How can an antibody grip a surface where small hydrophobic patches lie among acidic and basic side chains? It has to cover the patches while offering partners to the charges it buries. That is the problem posed by this site on a DUF6916 domain-containing protein from Stakelama pacifica. All structures and binding outcomes here are computed predictions, not assay measurements.

Target sequence: MPEVQDYARAADQVFDVLLGDSSIAMTLVEIDKLSPHPGAMREAFSLIFRSESQLVLPQRTYSMRNRSIENAEPVGVFLVPIGRDAKGVRYQAVFN

Starting antibody Fv: VH: QVQLQQSGPGLVKPSQTLSLTCAISGDSISSSFYRANWIRQSPSRGLEWLGRIVIFDGTYNDYALSVKSRITINPDTSKNQFSLQLNSVTPEDTAVYYCARKTRGEPPYLDIWGQGTLVTVSS VL: DIQMTQSPSSLSASVGDRVTITCRASQTIIEGLAWYQQKPGKAPKLLIYAASSLESGVPSRFSGSGSGTDFTLTISSLQPEDFATYYCQQKGTWITFGQGTKVEIK

Co-folded model of the target and the binder:
């Protein structure tokens, strides 16, 4: 499981969401620690990705690859569209 | 409203270290996922990105290749500030220096800028 | 790194003129691009994000277009307060600015 620090280093970097022979670019724009309760032994966190396309991808697990890392292996990420505005579509991924 | 206020000396001698500070008001450097940038501007180079700091459960930096060997950006959480140090300066480092960041949750476009600090490198 | 080349480097125009500034990237820009306005003695101000979207408070006479490697900023009817230098910028960890276009009022 990727650590939250790995995503902190990837702040504002572009990820490719692989859709067969094509892809959609998404930028990692926010990371939040989720505090499920005091004294928890591990921290949950969420990522917010932004696509500047107005195309809304359905909620499911996608293969995502950090474009800034040469020959990066894709990682399965469950994305939930949480809003659309003039700047595109926001997606949330939650890690427990 | 988030504001960035810069401070630091405007004159630095060749071979010495340029040091600037950017103070944040309206937000906390330690309360959330924080990112900020240093940019400089000279007549010969225009706007030139120097580097960034990411603060989230630790500190992470990215630096422009042109200055990577000479630049350091550090936080000072007790003062709600972050700094720029550029070592071994020459007259070509004369520029107006800006700190800048993006609004939280937005794409990484710089919409919050400090007022700028002219730094002259001259003997 | 992506290189950003603006054209022209400077121009003179009269109030009311339509002004067009172009920005060309050395590689395809997938997530769009930003335009900034800078007046003398001031920090740059964000005008356009995502290639074509106006930042809040920016007059509607400003517009952006383009995709891939070719992008355009247009001022449909130049006003005296539009005397400034304009920069394009690609986004990401590695921020790159164009060299600027100075717009002078005749």

H: and L: mark the antibody's heavy and light chains, each numbered sequentially, and target residues have no prefix. Each step alters the template, the best design so far.

## Step 1: Reversing a charge

What happens with L:E31→R in CDR-L1? Predicted affinity decreases, and the template stays. Arginine turns a like-charge encounter with E52 into a salt bridge and reaches V14, but gives up the glutamate's hydrogen bond to T27 and contact with A25. Those losses may outweigh the better charge match.

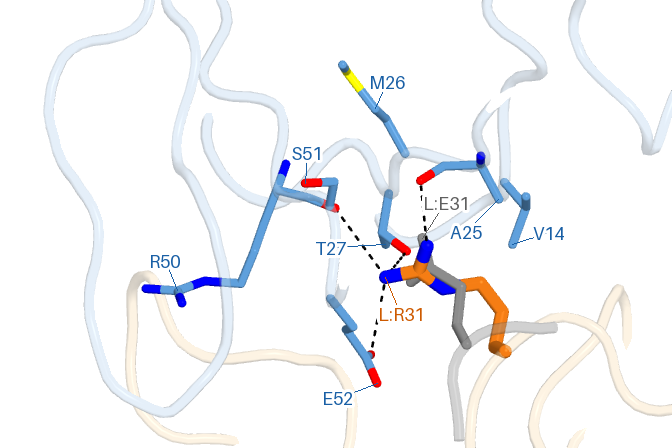
L:E31→R near V14, A25, T27 and E52, with the old side chain gray, the new one orange and target residues blue. The close-ups each come from a single predicted structure, whose polar contacts are dashed; some don't hold up in repeat predictions, and the text doesn't count them.

## Step 2: A framework lysine

How does L:Y49→K fare? It ranks about the same and is not kept. Tyrosine rests against K87, whereas lysine puts a like charge beside it. Elsewhere, L:K91 gains contact with D12 while some contacts with T27 disappear, so gains and losses may cancel.

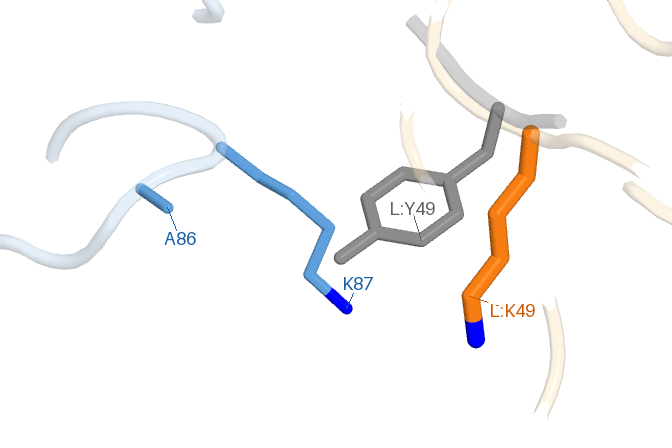
L:Y49→K beside A86 and K87.

## Step 3: Rings for charges

What follows from H:R35→Y in CDR-H1 with H:E106→F in CDR-H3? Predicted affinity decreases sharply, and both are dropped. The arginine forms salt bridges with D12 and E30 and a hydrogen bond to the V29 backbone, while tyrosine retains only its contact with A11. Phenylalanine trades a salt bridge with K87 for packing against R50. Taking a partner from the acidic patch is a likely cost, though neither change is tested alone.

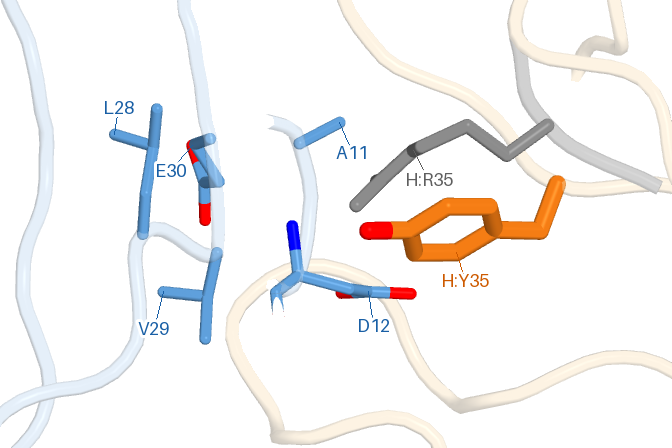
H:R35→Y near A11, D12, V29 and E30.

## Step 4: Light-chain aromatics

What do L:Y49→F and, in CDR-L3, L:K91→Y do together? They are expected to enhance affinity, and both enter the template. L:F49 lies against K87 as tyrosine did. L:Y91 replaces lysine's salt bridge to E52 with a hydrogen bond, and its hydrogen bond to T27 with packing across V14 and T27. A ring with a polar tip plausibly suits this mixed surface.

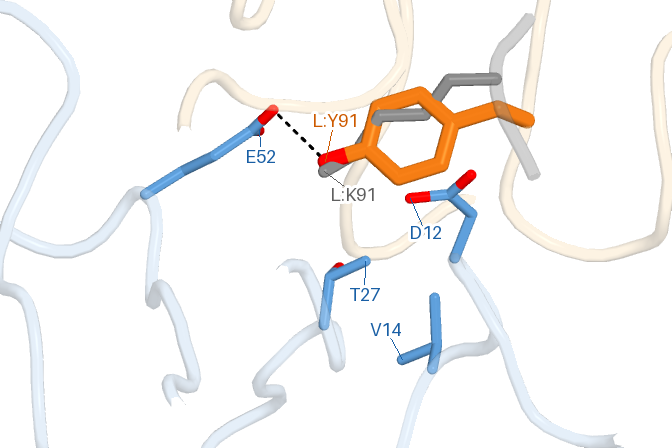
L:K91→Y among D12, V14, T27 and E52.

## Step 5: One larger, one smaller

Where does H:F33→W in CDR-H1, paired with H:E106→S, land? It comes out behind in the prediction and is set aside. Tryptophan extends phenylalanine's footprint to A8 and L28, while serine loses the K87 salt bridge. The bridges from H:R35 to E30 and H:R52 to D12 also vanish. The larger ring may disturb its neighbours, but the two changes cannot be separated.

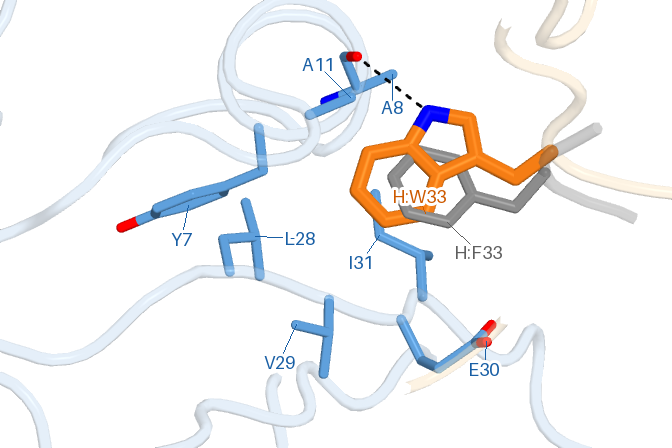
H:F33→W near A8, A11, L28, V29, E30 and I31.

## Step 6: Replacing glycines

What comes of adding side chains through L:G32→F and L:G92→L? Predicted affinity increases, making this the template. The glycines offer little beyond a backbone hydrogen bond from L:G32 to E52. Now phenylalanine covers V14 and A25, and leucine meets V14 and R67. Burying this hydrophobic patch seems to repay the loss of that bond and of heavy-chain salt bridges to E30, although the credit belongs to the pair.

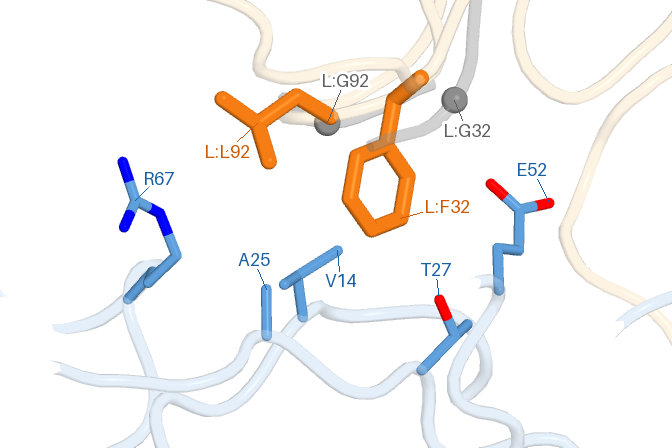
L:G32→F and L:G92→L around V14, A25, E52 and R67.

## Step 7: Heavy-chain tyrosines

What is the effect of H:Y60→S in CDR-H2 with H:Y109→D in CDR-H3? The variant ranks far lower and is discarded. In the template, H:Y60 leans on A8 and R9, and H:Y109 only grazes E52 and K87. The variant cannot be placed reliably on the target, so its contacts offer no explanation.

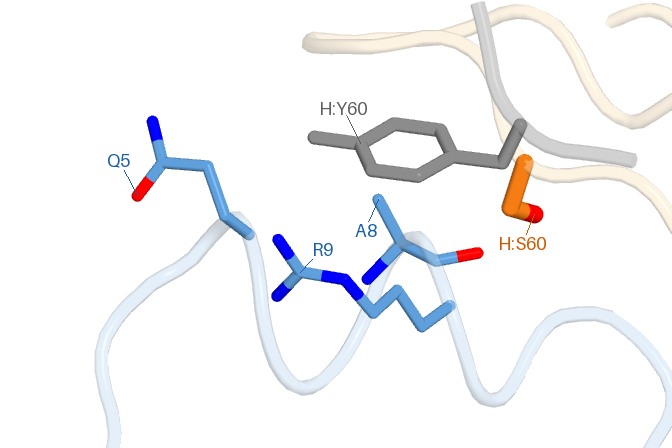
H:Y60→S near Q5, A8 and R9, with the variant laid onto the template's pose.

## Step 8: A ring and a hydroxyl

How does the prediction respond to H:D57→F in CDR-H2 and L:F32→Y? The pair is expected to reduce affinity, so the template holds. H:F57 still touches K33 but cannot form aspartate's salt bridge. L:Y32 keeps V14 and A25 and adds E52, while H:E106 loses its bridge to R50. Lost charge pairing is one possible cause.

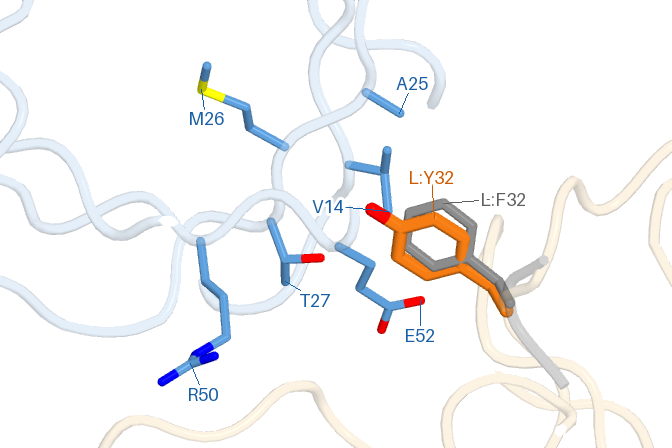
L:F32→Y beside V14, A25 and E52.

## Step 9: A reversion

Does going back with L:F49→Y matter? Predicted affinity is essentially unchanged, and phenylalanine stays. Either ring sits against K87, which suggests that L:K91→Y supplied the gain in step 4.

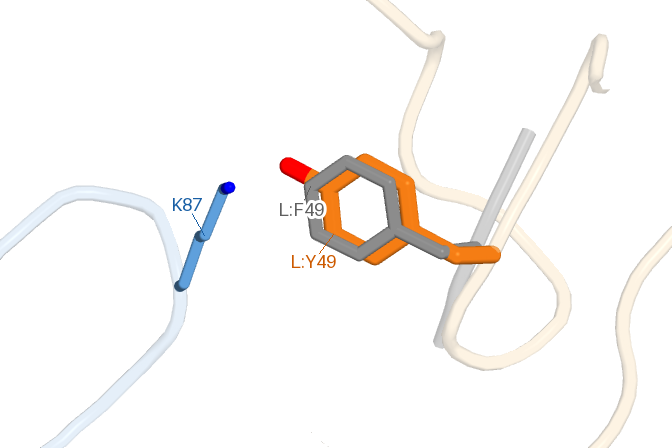
L:F49→Y next to K87.

## Step 10: Proline out, proline in

What about H:P107→L in CDR-H3 together with L:F32→P? This design comes out far behind in the prediction and is dropped. Leucine preserves the contacts with T27, R50 and E52. L:P32, however, leaves A25 and scarcely reaches V14, and L:Y91 loses its hold on E52. Uncovering the hydrophobic patch may be responsible, though either change could also alter loop shape.

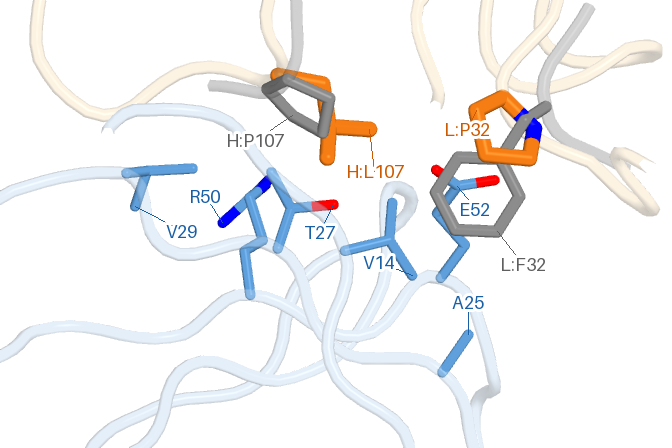
H:P107→L and L:F32→P near V14, A25, T27, R50 and E52.

## Step 11: Around A11

How do H:F33→M and, in CDR-H2, H:R52→N compare with the template? They rank lower and are not retained. Methionine keeps the ring's contacts except V29. Asparagine makes no lasting contact, whereas arginine bonds to the A11 backbone and pairs with D12. The shorter, neutral side chain probably cannot do that job.

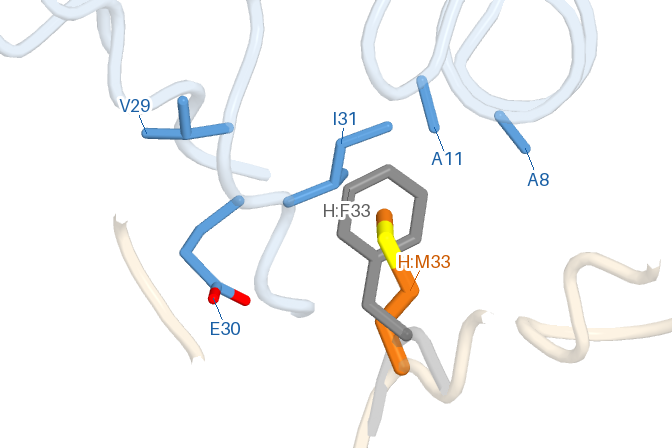
H:F33→M near A11, V29, E30 and I31.

## Step 12: An acid and a thioether

What results from H:G105→D in CDR-H3 with L:F49→M? The prediction is about level, leaving the template as it is. Aspartate keeps glycine's backbone bond to E30, adds one to R50 and forms a salt bridge with R90, while methionine takes over the K87 contact. Losses elsewhere, including the bridge from H:E106 to R50, may offset these additions.

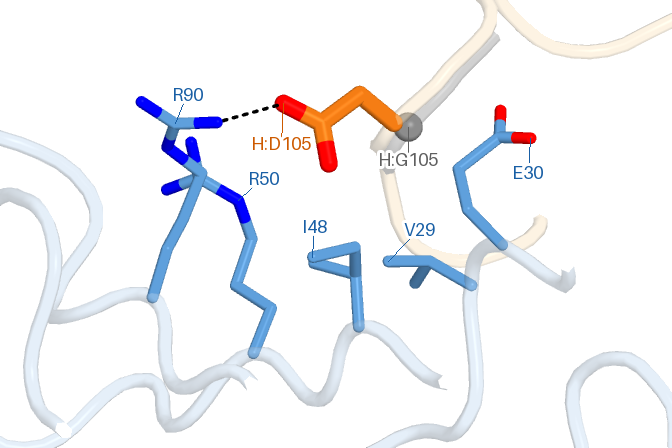
H:G105→D near E30, R50 and R90.

## Step 13: Moving a glutamate

What if H:E106→Y is combined with L:F49→E? Predicted affinity holds roughly steady, and neither is adopted. Tyrosine packs against R50 and K87 in place of glutamate's salt bridges, while L:E49 and L:E55 now pair with K87. That lysine appears simply to switch partners.

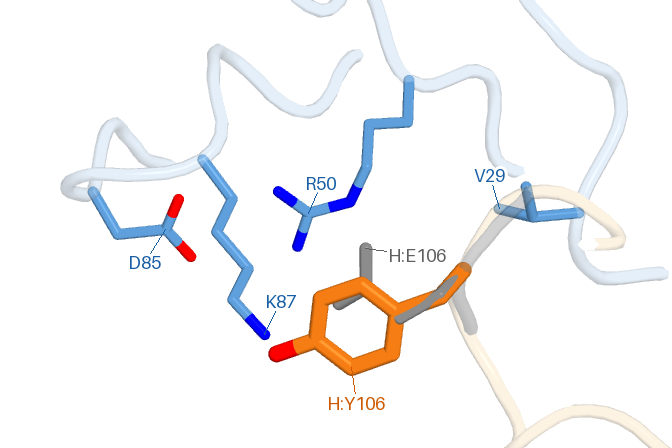
H:E106→Y beside R50 and K87.

## Step 14: Shorter side chains

Where do H:Y60→L and, in CDR-H3, H:R104→K leave the design? It ranks about level with the template, which is retained. Leucine covers A8 and R9 as tyrosine does, suggesting that this contact needs no ring. Lysine only brushes E30, where arginine packed, with no evident net cost.

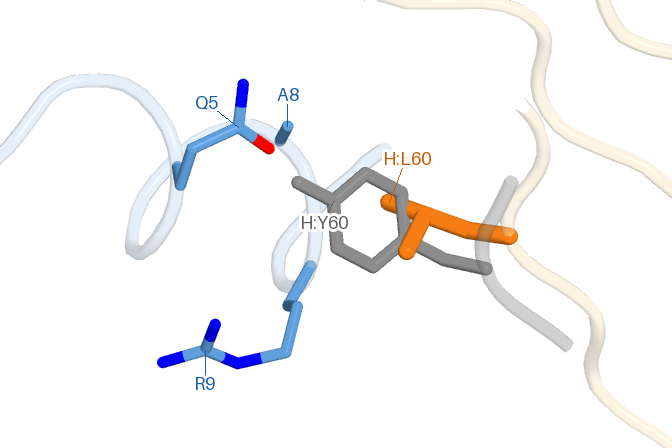
H:Y60→L near Q5, A8 and R9.

## Step 15: A threonine in CDR-H3

What does H:E106→T do alone? Predicted affinity increases, and the change is kept. Threonine gives up the salt bridges to R50 and K87 and only skims the target, so its own contacts do not explain the gain. Nearby, H:R35 regains its bridge to E30 and H:G105 its backbone bond to R50. The loop may settle better around this compact, branched residue. Serine in step 5 came with a second change and is no clean comparison.

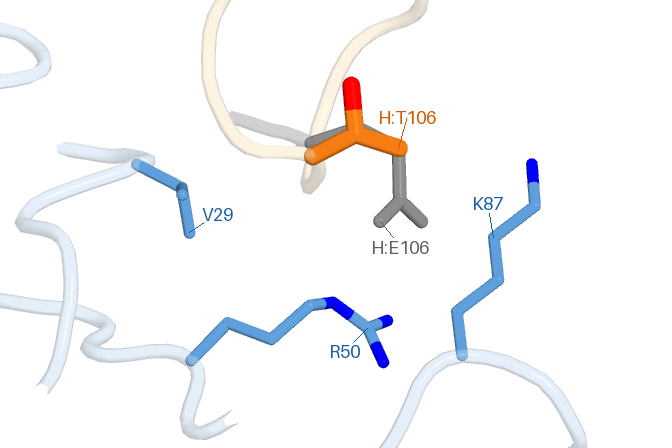
H:E106→T near V29, R50 and K87.

## The resulting design

The best design comes from step 15 and ranks far higher than the start. It carries H:E106→T, L:G32→F, L:Y49→F, L:K91→Y and L:G92→L.

Final sequence: VH: QVQLQQSGPGLVKPSQTLSLTCAISGDSISSSFYRANWIRQSPSRGLEWLGRIVIFDGTYNDYALSVKSRITINPDTSKNQFSLQLNSVTPEDTAVYYCARKTRGTPPYLDIWGQGTLVTVSS VL: DIQMTQSPSSLSASVGDRVTITCRASQTIIEFLAWYQQKPGKAPKLLIFAASSLESGVPSRFSGSGSGTDFTLTISSLQPEDFATYYCQQYLTWITFGQGTKVEIK

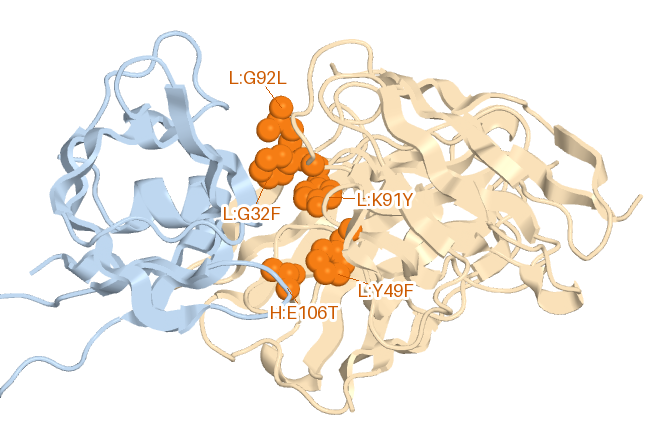
The final complex, with the target pale blue, the antibody pale orange and side chains that differ from the start as orange spheres.

What does this target want from a binder? The predictions favor long, positive side chains at its acidic patch: H:R35, H:R52 and H:K102 all pair with D12, and H:R35 also with E30. Around them, H:F33 and H:F56 supply aromatic packing near I31, H:D57 pairs with K33, and tyrosine or leucine at H:60 covers A8 and R9. On the light chain, they favor hydrophobic bulk around V14 from L:F32 and L:L92, with L:Y91 hydrogen bonding to E52. Threonine is preferred to glutamate at H:106, while L:49 tolerates varied chemistry.

The predictions argue against replacing the arginines facing D12, putting proline at L:32, or exchanging H:Y60 and H:Y109 together for small polar residues, though these warnings all rest on paired changes. They also discourage chasing salt bridges for their own sake, since the new ones from L:R31, H:D105 and L:E49 come with no gain in predicted affinity.